# A nanobody against a ribosomal protein acetyltransferase

The surface this nanobody covers is a set of strands carrying both acidic and basic side chains, bordered by loops and a helix that expose aromatic rings. It belongs to [ribosomal protein bS18]-alanine N-acetyltransferase from Rhodobacterales.

Target sequence: MTPAALAALHTLCFKTPRPWSEEEFAAFQQSAGVFLCARDAGFALGRIMLDEAELLTIAVDPDRQRAGHGRQLMHAYEAEARIRGATTSFLEVSAENDAARALYESCGYAQVGRRRGYYRSPDGKRIDALVFSRRLDTSSPRDGVASAAS

Starting nanobody: QVQLVESGGGLVQPGGSLRLSCVASGFTFSPDTRYYMGWFRQAPGKEREGLSLIGLDDDSRTSYSDSVKGRFTISRDNAKNTVYLQMNSLKPEDTAVYYCVAQRLGRYSLKDYWGQGTQVTVSS

The two are predicted to dock like this:
């Protein structure tokens, strides 16, 4: 996917925080340790930090949700993170983003922290970020089997 | 502008220890930005290798490469704008120039800053 295509899809998926621009996607992709996992219905952008990986953003075409695409993208991101040496994956998600939280919980992530007032909504309200984490150096039978289907 | 100054390098015998320090200046902190500091190294004829990173936010998340996990410990002193790398059980293959790195991860950007490097030599 081109930076323009990433930005177009991201705009359909995000309001708070604001979607990233084409130029921002291009700049991130040139940064060391940043990697893209793209599929037909969406993408995940990750960053390797030695033995940790961070999911920076994930977007699924709104017209193609509820078909397992989010979970497929998470598994692709995790597989690439493992190749790059990560034993832990973490992410930050708005406390108000119930759909994303449910996706991450279904992928074996658990809340390990909270950043108070990290996000700002369009009306200026401060919203907490939840920090979720998952170990990648262990596999559950459910997660491992689902990931291997790729 | 962001400046990073390393110190604490030198010559040490195998099995020995060294503590590297990196003092940061020129950082402008903002609440929507995450900051990391850490260490990379480059041995002669090899590519630059990441060693450890530590977050400068409230949770102080740390990460390590497999090559140093268990032997090296990163820590920070916010009052001094300083991070440390405690290097124990040093081996000849740890011989390299060690670079301090700072990373500014904003909501929409990532920027790396590098120090000048300090030589560490592990030799019997």
């Amino acid at each position: 996917m081109t930076p323009a295509a990433l930005a177009a899809l991201h705009t359909l998926c995000f309001k708070t925080p604001r979607p990233w621009s084409e130029e921002e996607f291009a700049a991130f992709q040139q940064s060391a340790g940043v990697f893209l996992c793209a599929r037909d219905a969406g993408f995940a952008l990750g960053r390797i930090m030695l033995d940790e990986a961070e999911l920076l953003t994930i977007a699924v075409d709104p017209d193609r949700q509820r078909a397992g695409h989010g979970r497929q993208l998470m598994h692709a991101y995790e597989a690439e993170a493992r190749i790059r040496g990560a034993t832990t994956s973490f992410l930050e998600v708005s406390a108000e983003n119930d759909a994303a939280r449910a996706l991450y919980e279904s992928c074996g992530y658990a809340q390990v922290g909270r950043r108070r007032g990290y996000y700002r909504s369009p009306d200026g309200k401060r919203i907490d970020a939840l920090v979720f984490s998952r170990r990648l150096d262990t596999s559950s039978p459910r997660d491992g089997v689902a990931s291997a289907a790729s | 502008q962001v400046q990073l100054v390393e110190s604490g390098g030198g010559l040490v015998q195998p099995g020995g220890s060294l503590r590297l320090s990196c003092v940061a200046s020129g950082f402008t902190f903002s609440p929507d930005t995450r900051y990391y500091m850490g260490w990379f190294r480059q041995a002669p004829g090899k590519e630059r290798e990441g060693l450890s990173l530590i977050g400068l936010d409230d949770d102080s998340r740390t990460s390590y490469s497999d090559s140093v996990k268990g032997r090296f410990t990163i820590s920070r002193d916010n009052a001094k704008n300083t991070v440390y790398l405690q290097m124990n059980s040093l081996k000849p293959e740890d011989t390299a120039v060690y670079y301090c790195v700072a990373q500014r991860l904003g909501r929409y950007s990532l920027k790396d800053y590098w120090g000048q490097g300090t030589q560490v030599t592990v030799s019997s």

Numbering is sequential along each chain and follows no antibody scheme. All structures and binding changes here are computed predictions, not observations. Each round applies one or more binder mutations to the template, the best design so far, and is judged against it.

## The CDR loops across the site

Binder R107 in CDR3 rests on target P17 and Y119. Its neighbour Y108 lies against target R18, W20 and E24 and hydrogen-bonds to the R18 backbone. Are R107F and Y108W expected to increase affinity?

No, a large decrease is expected, and the variant cannot be placed reliably on the target. The loop may need the polar groups or shapes of the original pair.

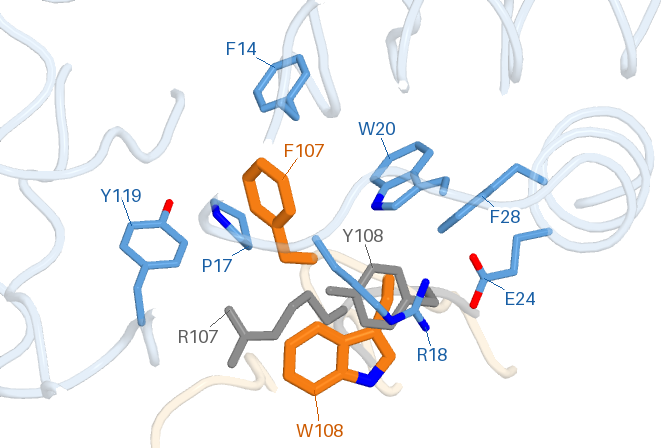
R107F and Y108W, with old side chains gray and new ones orange, beside target P17, R18, W20 and Y119 in blue. Dashes in these pictures mark polar contacts in a single prediction; some don't hold up in repeat predictions, and the text doesn't count them.

Binder R34 in CDR1 forms salt bridges with target E54 and E92, while binder Y108 holds the target's R18 loop. Is a variant with R34N and Y108E likely to gain or lose affinity?

It is likely to lose a great deal, and no dependable pose emerges. Asparagine has no charge and glutamate no ring, so either could be responsible.

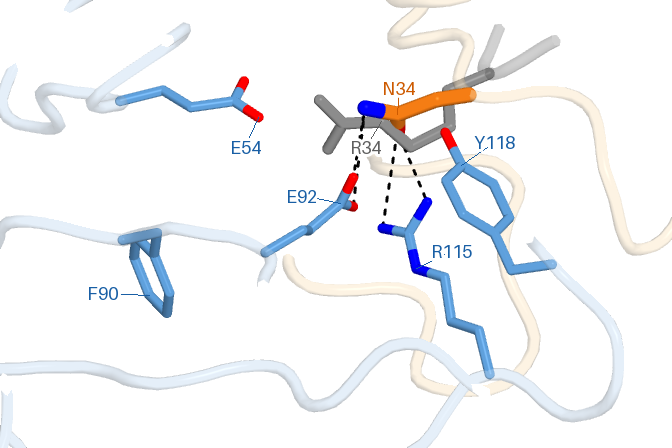
R34N near target E54, E92 and R115.

Binder S60 has no steady partner, R61 pairs with target E52 and leans on F90, and binder L105 touches target F28. Could you tell whether S60D, R61H and L105Y improve affinity?

Predicted affinity drops sharply. Losing the E52 salt bridge may contribute, but there is no trustworthy complex to confirm it.

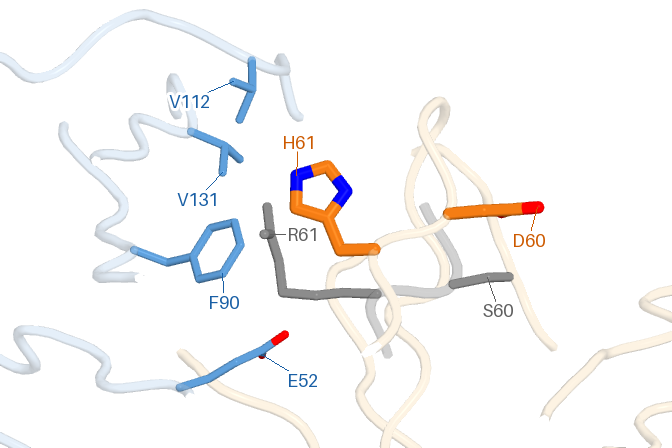
R61H and S60D near target E52, F90, V112 and V131.

Binder R61 meets target E52 and F90, and binder L110 lies against target R47. Can R61I with L110M be regarded as beneficial?

No, the pair is predicted to be detrimental. I61 keeps F90 but loses the salt bridge, while M110 reaches target F28, S31 and R47. Binder S63 and Y64 lose hydrogen bonds to the backbone of target M49 and D51. The added packing apparently cannot repay these polar losses.

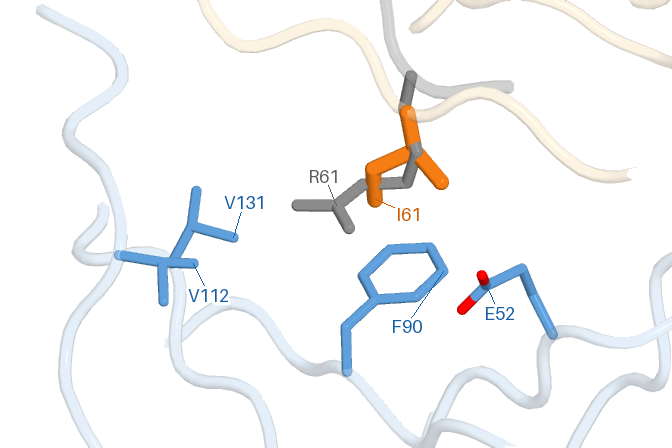
R61I near target E52 and F90.

## The charged strands

Binder Y36 in CDR1 sits against target M49. Is Y36R expected to increase affinity?

Yes, an increase is expected, and the variant becomes the template. R36 keeps the M49 contact and adds a salt bridge with target E52. That pairing probably explains the gain, which comes despite lost hydrogen bonds from binder S63 and Y64.

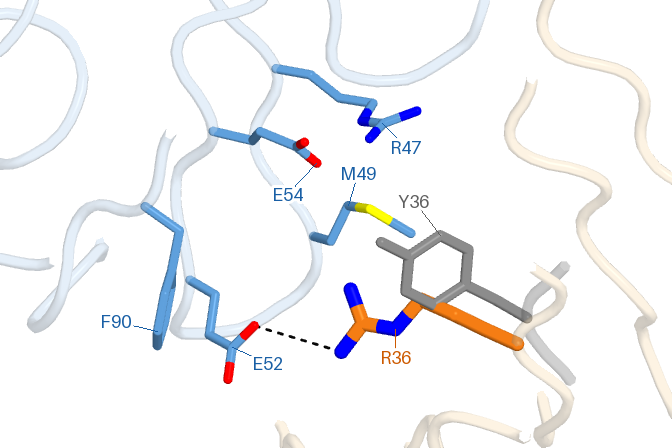
Y36R near target R47, M49 and E52.

In this template, binder L105 only grazes target R47, and binder G106 and D112 have no steady partners. Are L105Q, G106N and D112R likely to gain or lose affinity?

A gain is likely, and all three are carried forward. Q105 hydrogen-bonds to target R47 and E54, while N106 and R112 merely brush target Y118 and M49, respectively. Binder Y64 regains its backbone bond with target D51. An amide plausibly suits these charged neighbours better than leucine, though this round does not isolate it.

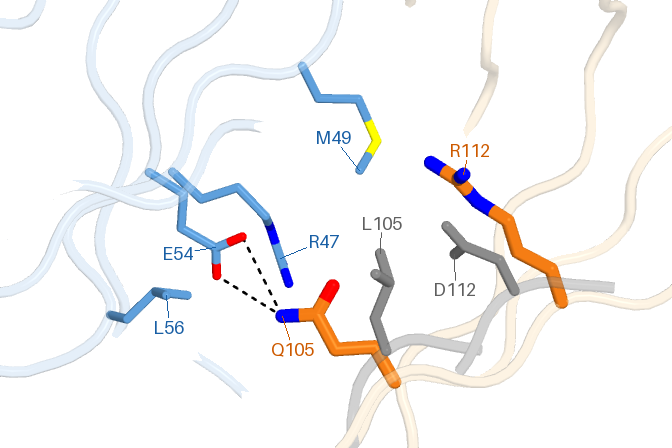
L105Q and D112R near target R47, M49 and E54.

## The aromatic loops and neighbouring strands

Binder D32 lightly touches target Y118 and R126, while binder R107 lies against target P17, W20 and Y119. Would you say that D32W with R107D improves affinity?

No, modelled affinity drops. W32 settles onto Y118 and R126, but D107 makes only glancing contacts. Aspartate is probably too short to fill arginine's place.

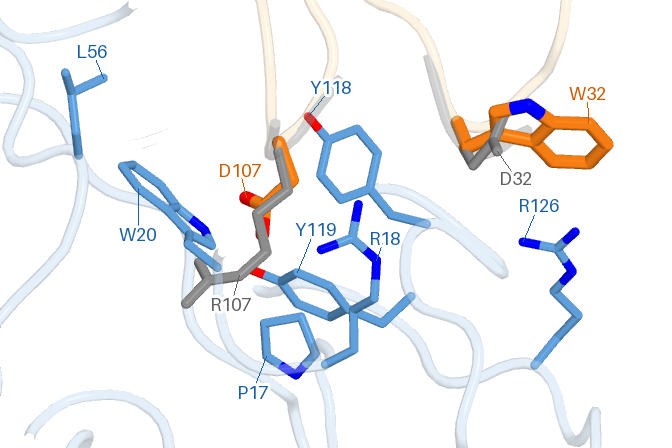
R107D and D32W near target P17, W20, Y118, Y119 and R126.

Binder D32 and R107 still have those contacts, and binder R61 rests on target F90 near the like charge of R115. Can D32S, R61F and R107I be regarded as beneficial?

No, they are computed to be strongly detrimental, with no reliable pose. Two interface arginines become hydrophobic at once, and the cause cannot be narrowed to one mutation.

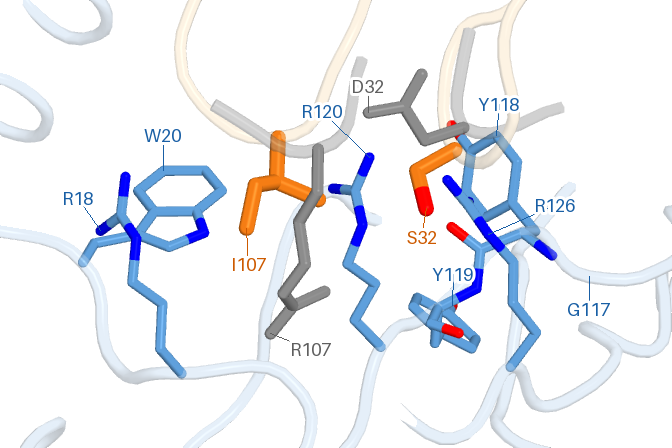
R107I and D32S, laid onto the earlier design's pose, near target W20, Y118, Y119 and R126.

Binder R36 pairs with target E52, binder Q103 touches target M49, and binder Y108 lies on target R18, W20 and E24. Are R36K, Q103V and Y108E expected to increase affinity?

No, a large decrease is expected, and the binder finds no convincing position. Removing the tyrosine is a plausible cause, though the other mutations may contribute.

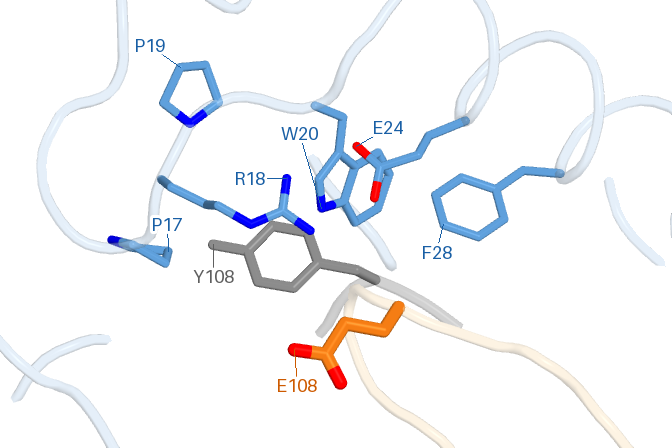
Y108E near target R18, W20 and E24.

Binder D59 in CDR2 forms a salt bridge with target R115, with binder Q103 and Y108 placed as before. Are D59Y, Q103Y and Y108E likely to gain or lose affinity?

A heavy loss is likely. Y59 spreads over target V112 to R115 and V131, and Y103 meets target R47 and M49. E108, however, scarcely reaches target R18, and binder Y64 loses its hydrogen bonds to target D51. New packing seems a poor substitute for these anchors and the salt bridge.

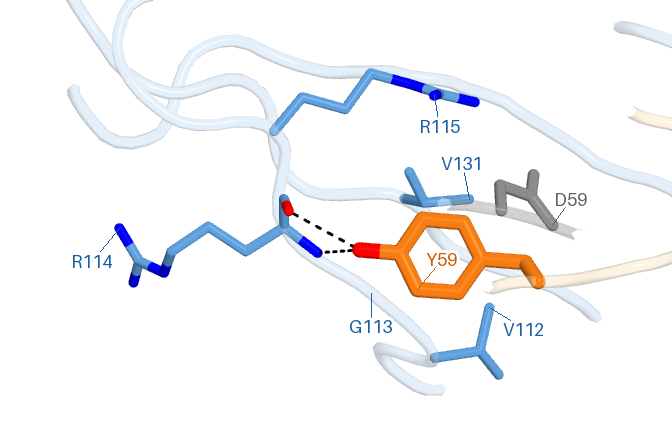
D59Y near target V112, G113, R114, R115 and V131.

Binder R107 still lies against target P17, W20 and Y119. Could you tell whether R107P alone improves affinity?

Predicted affinity falls steeply. P107 touches target Y118 and Y119 and makes a backbone hydrogen bond to W20, but leaves P17. Binder D59 also loses its salt bridge, and Y64 a backbone bond. Proline may reshape the loop enough to shift the whole binder.

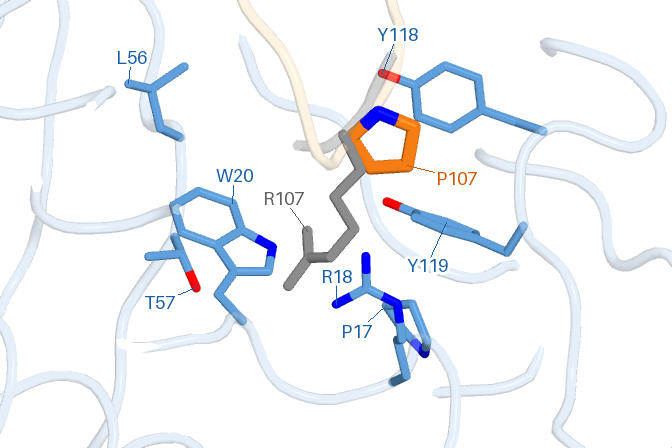
R107P near target P17, W20, Y118 and Y119.

Binder R36 pairs with target E52, binder L53 covers target M49 and L50, and binder Y108 holds the R18 loop. Can R36I, L53F and Y108R be regarded as beneficial?

No, they are predicted to be very detrimental, and no credible complex forms. Removing both a salt bridge and the tyrosine ring could account for this.

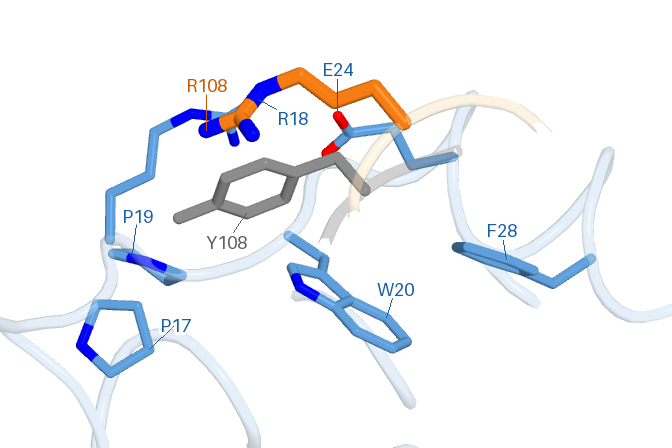
Y108R near target R18, W20 and E24.

## CDR3 opposite target R47 and E54

Binder T33 skims target Y118, and binder Q103 rests on target M49. Are T33V and Q103E expected to increase affinity?

Yes, an increase is expected, and both join the template. E103 forms a salt bridge with target R47, V33 has no steady contact, and binder L110 settles back onto target F28 and R47. The new charge pair is the likelier cause, although the mutations are not tested separately.

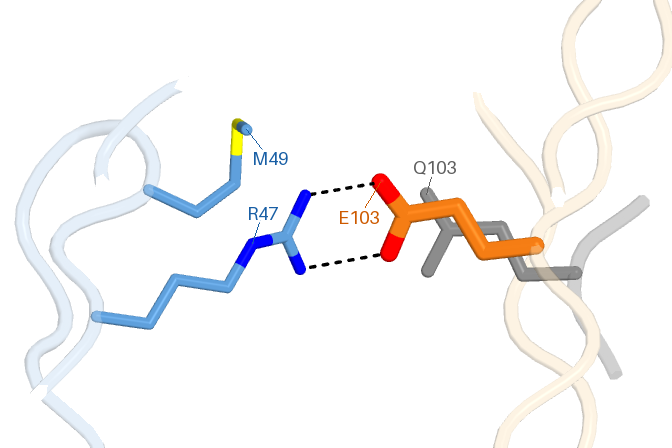
Q103E near target R47 and M49.

Binder E103 now pairs with target R47, binder Q105 hydrogen-bonds to target E54, and binder R112 sits near the like charge of R47. Are the reversions E103Q, Q105L and R112D likely to gain or lose affinity?

A loss is likely. Q103 and L105 only graze the target, and D112 has no steady partner. Losing the salt bridge and hydrogen bond apparently outweighs any relief from repulsion.

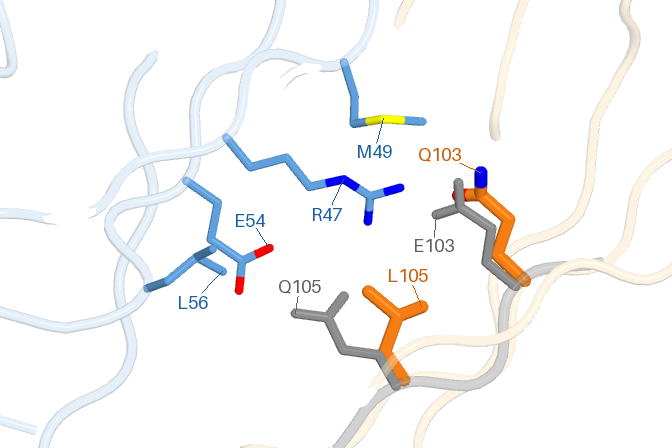
E103Q and Q105L near target R47, M49 and E54.

With binder Q105 still bonded to target E54, would you say that Q105F improves affinity?

No, computed affinity drops. F105 lies against target F28 and L56 but cannot make the hydrogen bond. This single mutation suggests that a polar contact is worth more here than hydrophobic bulk.

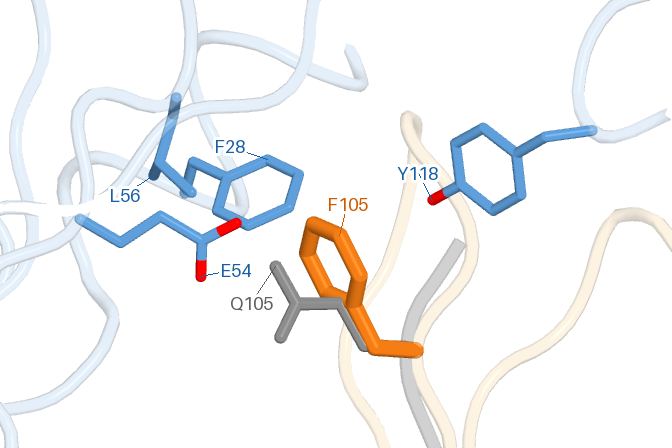
Q105F near target F28, E54 and L56.

## The W20 loop and the acidic pair

Binder R107 touches target P17 and Y119, binder Y108 bonds to the target R18 backbone, and binder S109 brushes target F28. Can R107F, Y108K and S109R be regarded as beneficial?

No, they are predicted to be highly detrimental. F107 meets target P17, R18 and W20, and R109 stays marginal. K108 keeps the tyrosine's neighbours but loses its hydrogen bond and brings a positive charge near R18. That may explain part of the loss, as may the broken bond between binder Q105 and target E54.

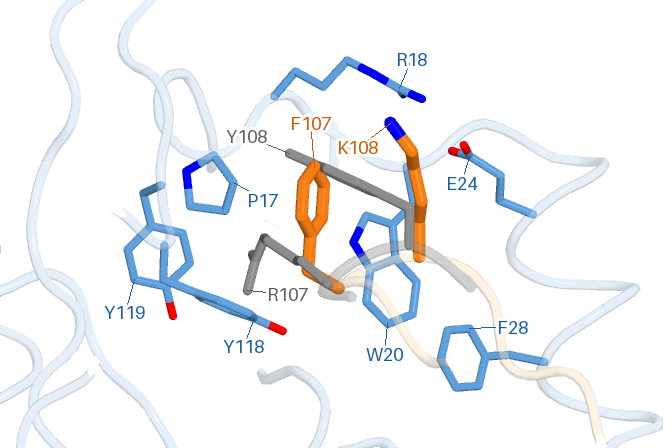
R107F and Y108K near target P17, R18, W20 and E24.

Binder R34 bridges target E54 and E92, and binder L110 rests on target F28 and R47. Are R34E and L110F expected to increase affinity?

No, a decrease is expected. E34 gains a salt bridge with target R115 but faces both glutamates, which probably repel it. F110 keeps the same partners, while binder E103 loses its bridge to R47.

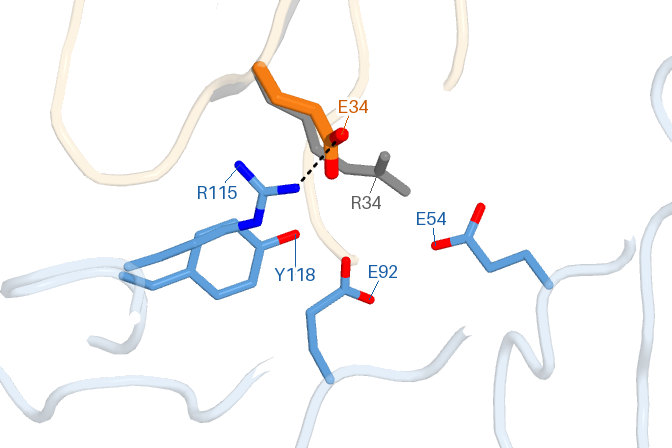
R34E near target E54, E92 and R115.

Binder D32 grazes target Y118, and binder R34 still bridges target E54 and E92. Is a variant with D32G and R34K likely to gain or lose affinity?

Likely neither: predicted affinity holds, and the template stays. K34 keeps both salt bridges and G32 remains peripheral, suggesting that positive charge is what matters at 34. Binder R36 loses its bridge to target E52, and the contacts do not clearly explain why this is tolerated.

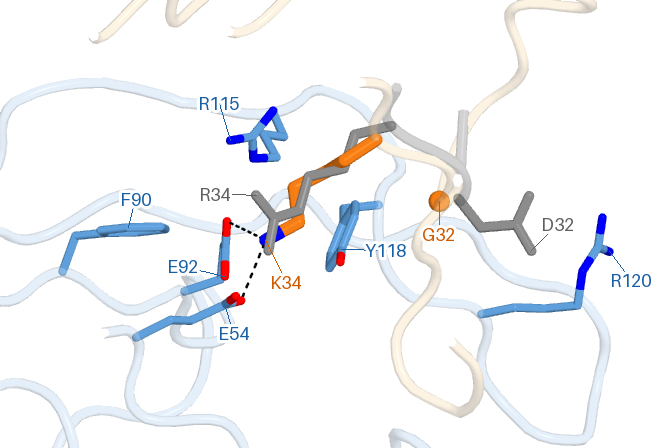
R34K and D32G near target E54, E92, R115 and Y118.

## The whole interface

The best design carries T33V, Y36R, Q103E, L105Q, G106N and D112R. It is predicted to bind far better than the starting nanobody, with a confidently modelled interface.

Final nanobody: QVQLVESGGGLVQPGGSLRLSCVASGFTFSPDVRYRMGWFRQAPGKEREGLSLIGLDDDSRTSYSDSVKGRFTISRDNAKNTVYLQMNSLKPEDTAVYYCVAERQNRYSLKRYWGQGTQVTVSS

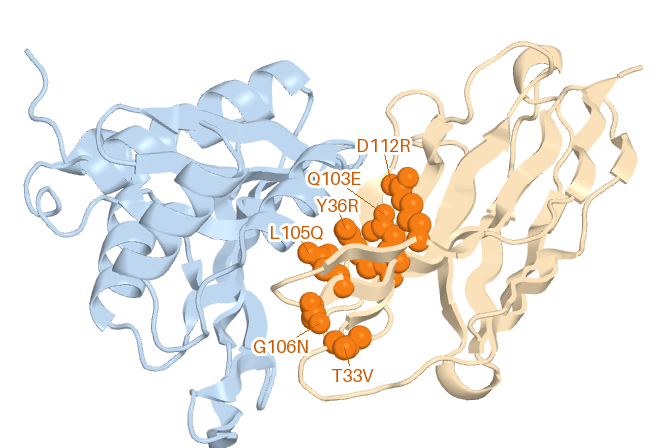
The final complex, with the target pale blue, the binder pale orange and side chains that differ from the start as orange spheres.

Across the target's strands, the predictions favor matched charges and hydrogen bonds. That means arginine or lysine at binder 34 for target E54 and E92, arginine at 36 and probably 61 for target E52, glutamate at 103 for target R47, and glutamine at 105 for target E54. Binder D57 and D59 pair with target R115, and framework Y64 and K69 hold target D51.

At the aromatic edge, they favor keeping binder R107 against target P17 and Y119, and binder Y108 against target R18, W20 and E24. Every variant replacing either is predicted to bind worse, although Y108 is never mutated alone. The changes to avoid are proline at 107, charged residues at 108, an acid at 34, and hydrophobic packing gained at the expense of a salt bridge or hydrogen bond.